# Redesigning a minibinder against an HK97 gp10 family phage protein

The target is an HK97 gp10 family phage protein from Microbacteriaceae.

Target sequence: MATIDDKVNALNFTAQTTKTAEQIAQLLSDAAEIGAAVGGKIAITQAGPGAYRGSVKNFVRVEHAQFTVKLSEAAGGSGHDVRFTVDDYLRTRDTVAFIPVSPWSAPAYKPLRAFAERLQSGL

Starting binder: SIARRLRALYAREYGRITNPEFRMAFHDMVRDALDLLDIKLNGDSEKDRRRAAKMYRALSSSLDDMMKKHGADYRNIIDELRRLLELVKAQ

The two are predicted to dock like this:
Amino acid sequence: MATIDDKVNALNFTAQTTKTAEQIAQLLSDAAEIGAAVGGKIAITQAGPGAYRGSVKNFVRVEHAQFTVKLSEAAGGSGHDVRFTVDDYLRTRDTVAFIPVSPWSAPAYKPLRAFAERLQSGL
Amino acid sequence: SIARRLRALYAREYGRITNPEFRMAFHDMVRDALDLLDIKLNGDSEKDRRRAAKMYRALSSSLDDMMKKHGADYRNIIDELRRLLELVKAQ
Repeated sequence: MATIDDKVNALNFTAQTTKTAEQIAQLLSDAAEIGAAVGGKIAITQAGPGAYRGSVKNFVRVEHAQFTVKLSEAAGGSGHDVRFTVDDYLRTRDTVAFIPVSPWSAPAYKPLRAFAERLQSGL
Repeated sequence: SIARRLRALYAREYGRITNPEFRMAFHDMVRDALDLLDIKLNGDSEKDRRRAAKMYRALSSSLDDMMKKHGADYRNIIDELRRLLELVKAQ
């Protein structure tokens, strides 16, 4: 059975796209809305040229995950290589009536998966 | 135990909270305090321990905000949450 760490690691990807940096920035915003609809809040900030930092938080501002999206120019000068990386995440257990009942899981997994799938599919 | 006290607080108060914003914050606060306790007692990685410290600071800051915004109506609940969160931190 895949552990939560294996599942989160499997979300990481690289891809090539013909999209411009502006088109990719809009796609990141769209993906953040899709991921947030699954649970929590996703914030994207630009940390530098072609570098975006994301966070997944709950209503009381506990950060459940951090991720990075990096853009670099594609070989041949047309479009971009895009790297999505989950940098950090909180491990918790699922509960029944607030009693832990499962192996370790991650509250950010489903929002991150939804974000990553939307991002990857839109590139 | 601290965990039973958090669950008892939730069971006693959640259904009686009428302000929807405070009820959501109360739910997340209790859930996250219990998660923090579980990580401190049962976490098996140094990353989990570092995340626990960061998590405590976020929860403590959120309790301060809850007191500013909701203290007039919910002070007793927020005070009990603070007491229990400090016990969780001490674990």

Every structure and outcome here is a computed prediction, and none has been confirmed by experiment.

## Helix 2 and the target's Asn58 loop

The first step, A25V/D32N/D48Y, is predicted to be damaging. In the starting binder, Ala25 rests against target Phe59, Asp32 hydrogen-bonds to target Asn58, and Asp48, on helix 3, forms a salt bridge with target Arg91. The mutant cannot be placed reliably on the target, so there are no new contacts to interpret. The starting design remains the incumbent.

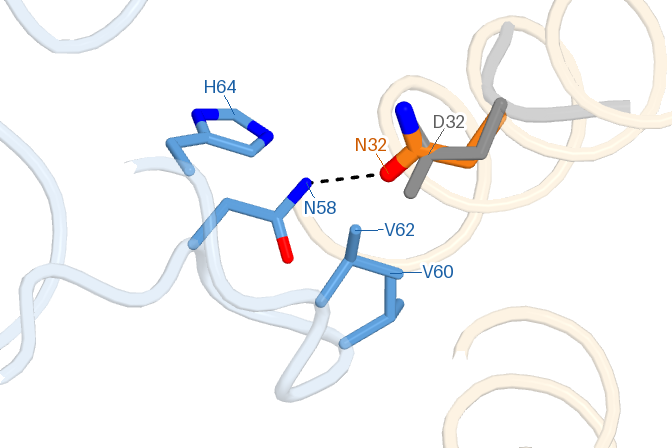
Binder mutation D32N, with the old side chain in gray, the new one in orange, and target Asn58, Val60, Val62 and His64 in blue. In every panel, a dashed line is a polar contact in that particular model; the description keeps to bonds found in a majority of the models.

D32S/D38V/R82W is predicted to be strongly advantageous and becomes the incumbent. Binder Ser32 keeps the hydrogen bond to target Asn58 with a smaller, neutral side chain. Binder Val38 trades a salt bridge with target Arg93 for packing against that residue and target Trp104, while position 82 makes no lasting contact before or after. Elsewhere, binder Arg7 gains a hydrogen bond to the target's Thr95 backbone, and binder Arg31 pairs with target Asp94. Removing carboxylates that are costly to bury may be the benefit, but no mutation can be credited alone.

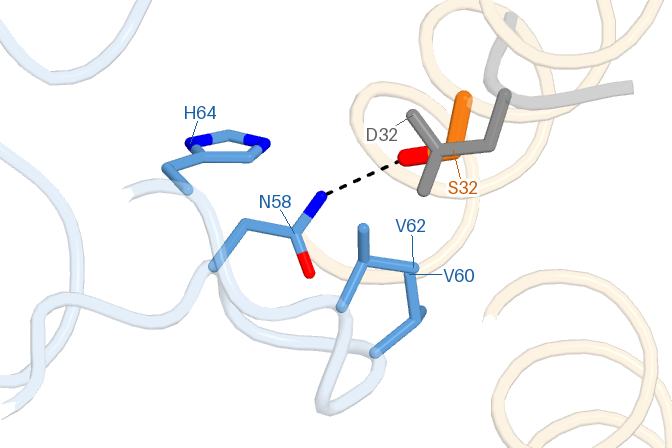
Binder mutation D32S beside target Asn58, Val60, Val62 and His64.

The prediction for D28T/V38Y/S62M is that it is severely damaging. Binder Thr28 and Met62 still lie against the loop, but lose the hydrogen bonds that Asp28 and Ser62 make to the backbone of target Phe59 and Val60, respectively. Binder Tyr38 touches target Trp104 but leaves Arg93. Plausibly, packing does not compensate here for leaving the loop's backbone without these partners.

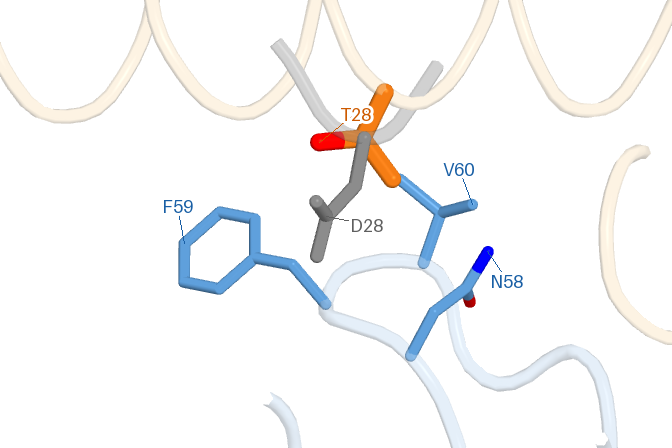
Binder mutation D28T with target Asn58, Phe59 and Val60.

M24L/M29V is predicted to be advantageous, and both mutations are carried forward. Binder Leu24 meets target Phe59 and binder Val29 meets target Val60, just as the methionines do, so the contacts do not explain the gain. Less flexible side chains may simply pay a smaller price for being held in place.

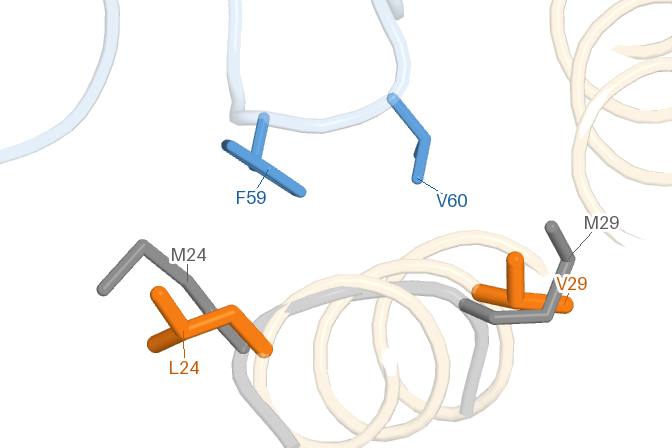
Binder mutations M29V and M24L against target Phe59 and Val60.

## The face formed by helices 2 and 3

Next, G15D/H27Y/K54S is predicted to be damaging. Binder positions 15 and 27 have no persistent target contact in either form, whereas binder Ser54 gives up the lysine's salt bridge to target Glu63. That lost charge pair is the most visible explanation, though the other mutations could affect the binder's own fold.

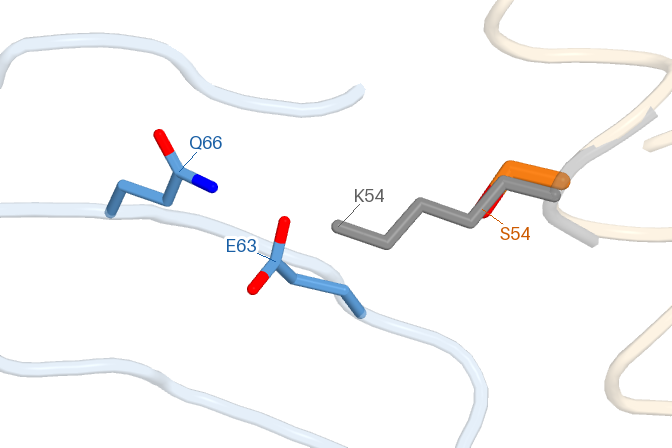
Binder mutation K54S near target Glu63 and Gln66.

L24F/V38E/K54Y comes out as strongly damaging in the prediction. Binder Phe24 stays on target Phe59, but binder Glu38 only grazes target Trp104, a ring that probably prefers a nonpolar neighbor. Binder Tyr54 replaces the salt bridge with hydrogen bonds to the backbone of target Arg61 and Glu63. The polar links from binder Arg7 and Arg31 also disappear, so the cost may be spread widely.

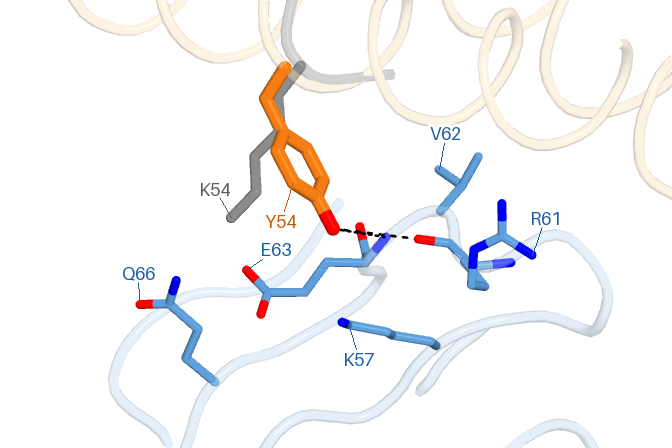
Binder mutation K54Y among target Lys57, Arg61, Val62, Glu63 and Gln66.

S32T/I39L/L41I is predicted to be severely damaging, conservative as it looks. Binder Thr32 keeps the hydrogen bond to target Asn58 and now also touches target Val62. Binder Leu39 loses the isoleucine's contact with target Leu90, while binder Ile41 stays against target Phe98. Crowding from the extra methyl at 32 or lost packing at 39 could each be responsible.

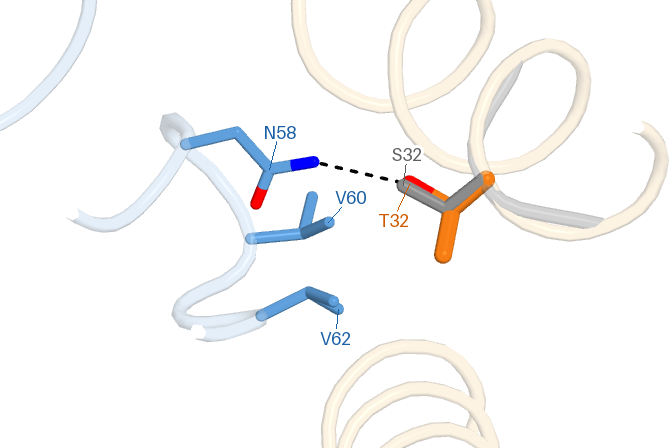
Binder mutation S32T with target Asn58, Val60 and Val62.

The pair S32V/D65Q is predicted to be highly damaging. In the incumbent, binder Ser32 bonds to target Asn58 and binder Asp65 pairs with target Arg61. Valine has no hydroxyl and glutamine no charge, which suggests a cause, but the modelled complex is too uncertain to show what happens.

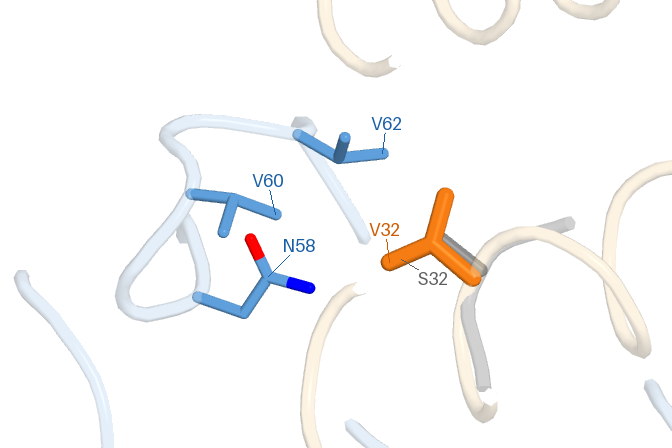
Binder mutation S32V with target Asn58, Val60 and Val62.

## Around the target's Asp94, Phe98 and Trp104

R7Q/L41F is predicted to be tolerated, leaving the incumbent in place. Binder Gln7 only brushes target Thr95, where the arginine bonds to the backbone, and binder Phe41 takes over the leucine's contact with target Phe98. That hydrogen bond looks dispensable, unless the new aromatic contact offsets its loss.

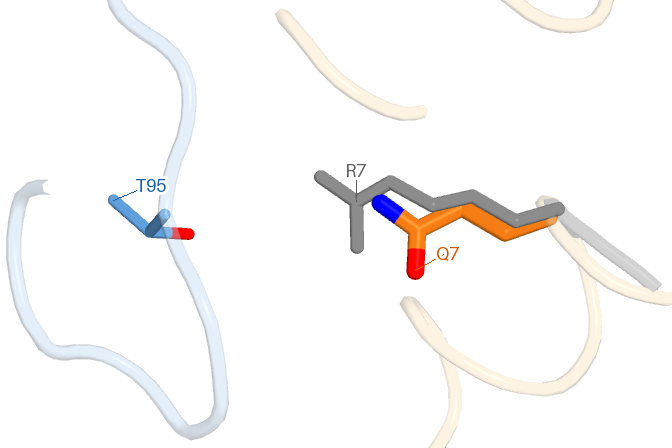
Binder mutation R7Q next to target Thr95.

With V38D/M67E, the predicted effect is damaging. Restoring aspartate at binder position 38 removes the contact with target Trp104, and binder Arg7, Arg31 and Ile39 lose their partners too. Binder position 67 has no steady contact either way. This supports a nonpolar residue at 38, although a new charge at 67 could also unsettle the helices.

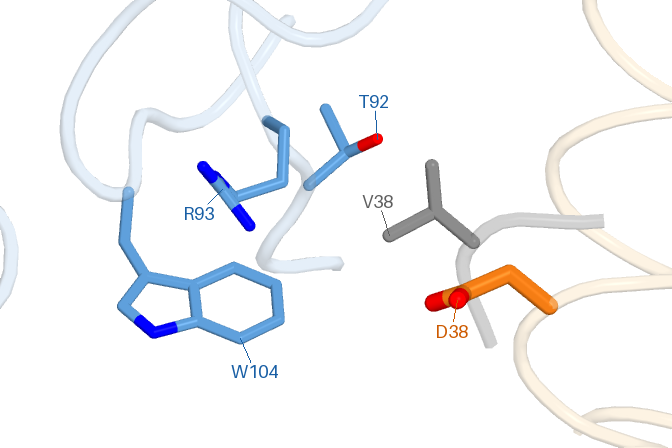
Binder mutation V38D near target Thr92, Arg93 and Trp104.

R31A/K54Y is predicted to be strongly damaging. Binder Ala31 no longer reaches target Asp94. Binder Tyr54 lies against target Val62 and Glu63 and bonds to the Arg61 backbone, but carries no charge. Each mutation thus removes a salt bridge to an acidic target residue, and the tyrosine's new contacts apparently do not repay the loss.

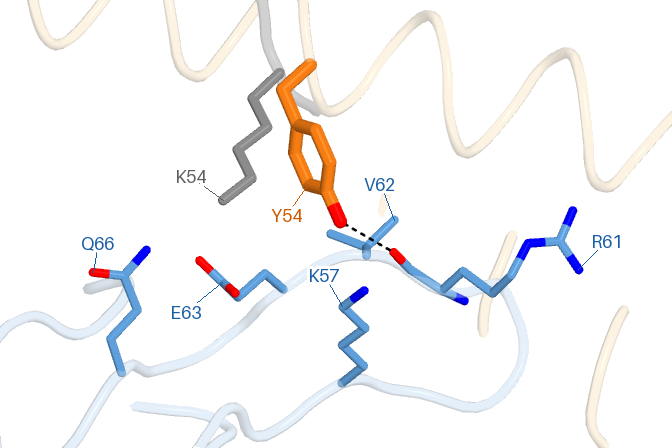
Binder mutation K54Y with target Lys57, Arg61, Val62, Glu63 and Gln66.

## Helix 3, from the target's Val60 to Leu90

In the prediction, E21L/K47H/S62F is tolerated, with no gain to carry forward. Binder Leu21 keeps only a marginal contact with target Phe59, and binder His47 turns a salt bridge with target Asp88 into a hydrogen bond. Binder Phe62 loses the serine's hydrogen bonds but spreads over target Phe59, Val60 and Arg61. A broad ring may compensate better than methionine does here, though the accompanying mutations differ.

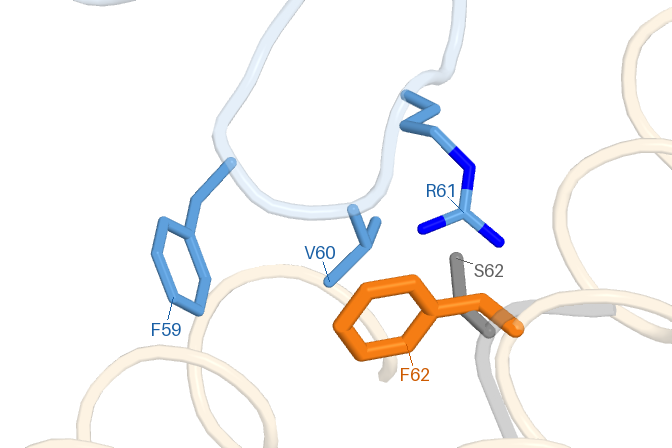
Binder mutation S62F against target Phe59, Val60 and Arg61.

R7T/L41V/R51W is predicted to be damaging. Binder Trp51 covers target Glu63, His64, Asp88, Tyr89 and Leu90, but offers Asp88 a hydrogen bond in place of the arginine's salt bridge. Binder Thr7 loses touch with the target, while binder Val41 remains on target Phe98. Charge may matter more than coverage at position 51.

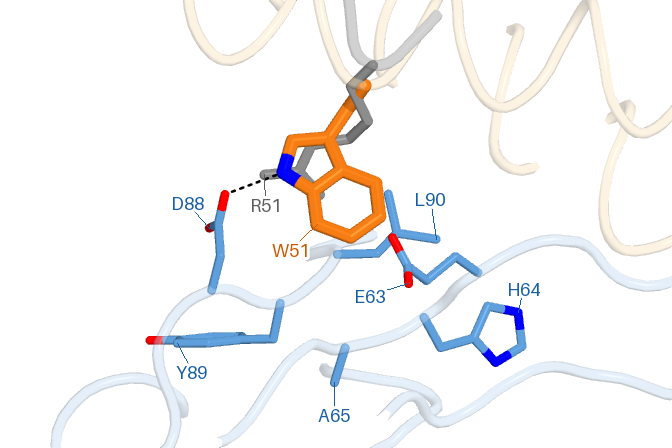
Binder mutation R51W among target Glu63, His64, Ala65, Asp88, Tyr89 and Leu90.

For S1Y/R51M/S61Q, the computed outcome is severely damaging. Binder Met51 rests on target Tyr89 and Leu90, but target Asp88 loses its salt bridges to binder positions 51 and 47. Binder Gln61 drops the hydrogen bond to target Arg61, and binder Tyr1 hardly reaches target Phe98. A restored pairing of binder Asp48 with target Arg91 seems insufficient to offset these losses.

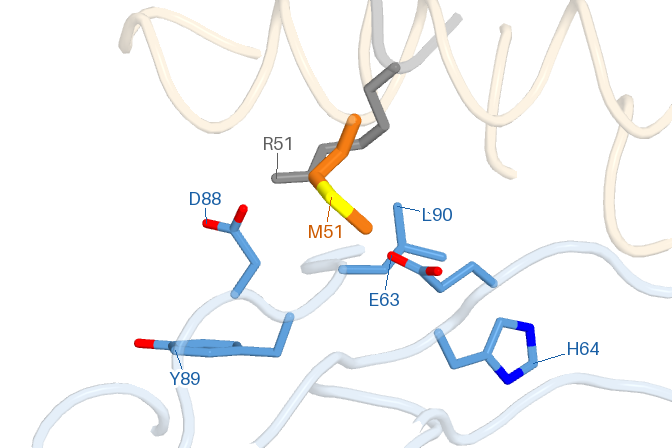
Binder mutation R51M with target Glu63, His64, Asp88, Tyr89 and Leu90.

## The target's Phe59 and Thr92 loops

D28K/L59M is predicted to be highly damaging. The incumbent's Asp28 hydrogen-bonds to the backbone of target Phe59, and its Leu59 touches target Val62. The mutant has no trustworthy placement, but a long, positive lysine is unlikely to stand in for a short hydrogen-bond acceptor.

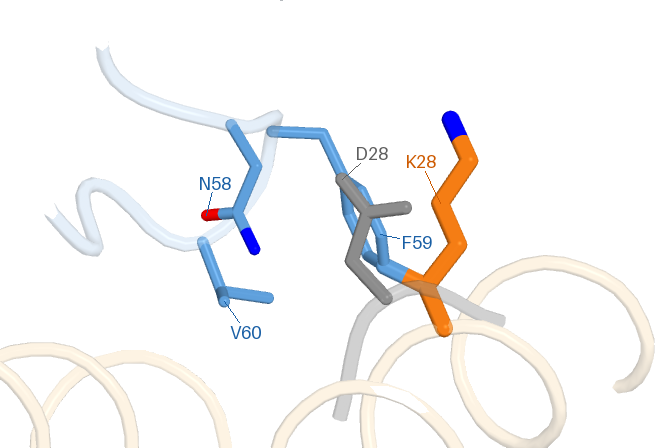
Binder mutation D28K beside target Asn58, Phe59 and Val60.

L24R/A58V is predicted to be tolerated, and the incumbent stays. Binder Arg24 still leans on target Phe59, as an arginine can through its aliphatic stem or flat guanidinium group. Binder Val58 adds target Arg61 to the alanine's contact with target Val62, so there appears to be room for a slightly larger side chain.

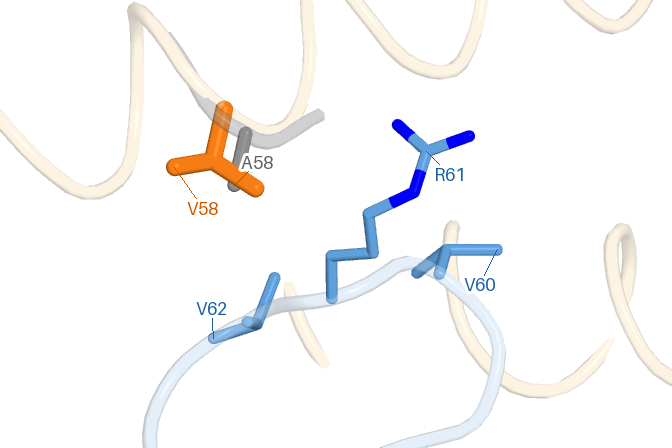
Binder mutation A58V near target Val60, Arg61 and Val62.

The step R31Q/V38D is damaging by prediction. Binder Gln31 swaps the salt bridge with target Asp94 for a backbone hydrogen bond to target Val96, against which binder Tyr10 and Leu34 also settle. Binder Asp38 scarcely meets target Trp104, and binder Asp35, Ile39 and Leu41 lose packing contacts. The rearranged contacts seem a poor exchange for those of arginine and valine.

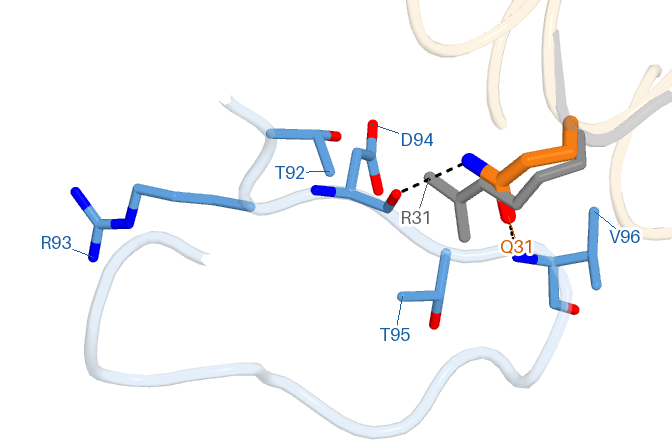
Binder mutation R31Q along target Thr92, Arg93, Asp94, Thr95 and Val96.

D28N/D35S is predicted to be damaging. Binder Asn28 still touches target Val60 but loses the bond to the Phe59 backbone, despite having nearly the shape of aspartate. Binder Ser35 loses the hydrogen bond to target Thr92 and only skims that residue and Leu90. Either aspartate, or both, may be needed for its carboxylate.

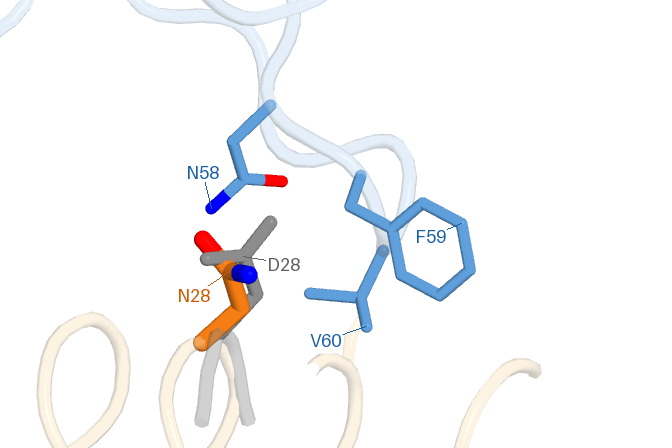
Binder mutation D28N with target Asn58, Phe59 and Val60.

L24M/A25L is tolerated in the prediction and is not adopted. Binder Met24 keeps the contact with target Phe59, while binder Leu25 extends from target Phe59 to Val60. This patch may accept varied shapes, or a gain at one position may mask a loss at the other.

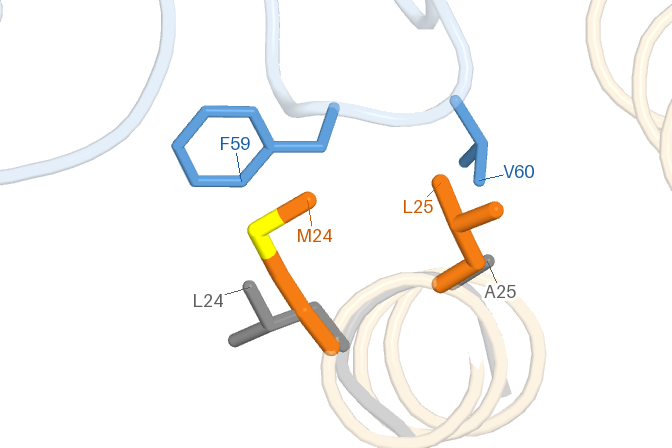
Binder mutations A25L and L24M against target Phe59 and Val60.

## The whole interface

The best design carries M24L/M29V/D32S/D38V/R82W. It is predicted to be far better than the start, and its interface is modelled with confidence.

Final binder: SIARRLRALYAREYGRITNPEFRLAFHDVVRSALDLLVIKLNGDSEKDRRRAAKMYRALSSSLDDMMKKHGADYRNIIDELWRLLELVKAQ

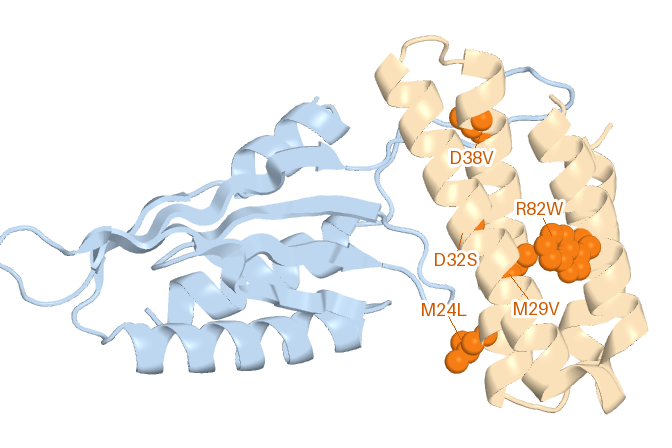
The final complex, with the target in pale blue, the binder in pale orange, and side chains that differ from the start as orange spheres.

Because every step combines mutations, the preferences of single positions are inferences. At the target's Asn58 to Val62 loop, the predictions favor short polar side chains surrounded by nonpolar ones. Binder Asp28 and Ser32 supply hydrogen bonds, while binder Leu24, Val29, Met55 and Leu59 cover target Phe59, Val60 and Val62. Farther along helix 2, they favor binder Asp35 at target Thr92, binder Ile39 at target Leu90, and a compact, nonpolar binder Val38 against target Trp104.

Around this core, the predictions favor complementary charges: binder Arg31 for target Asp94, binder Arg51 for target Asp88, binder Lys54 for target Glu63 and, less certainly, binder Asp65 for target Arg61. Binder positions 7, 21, 24, 25, 41, 47, 58 and 62 each accept at least one alternative. The predictions argue against replacing binder Asp28, putting anything larger than serine at 32, placing an acid or tyrosine at 38, and trading the salt bridges at 31, 51 and 54 for neutral side chains, even ones that touch more of the target.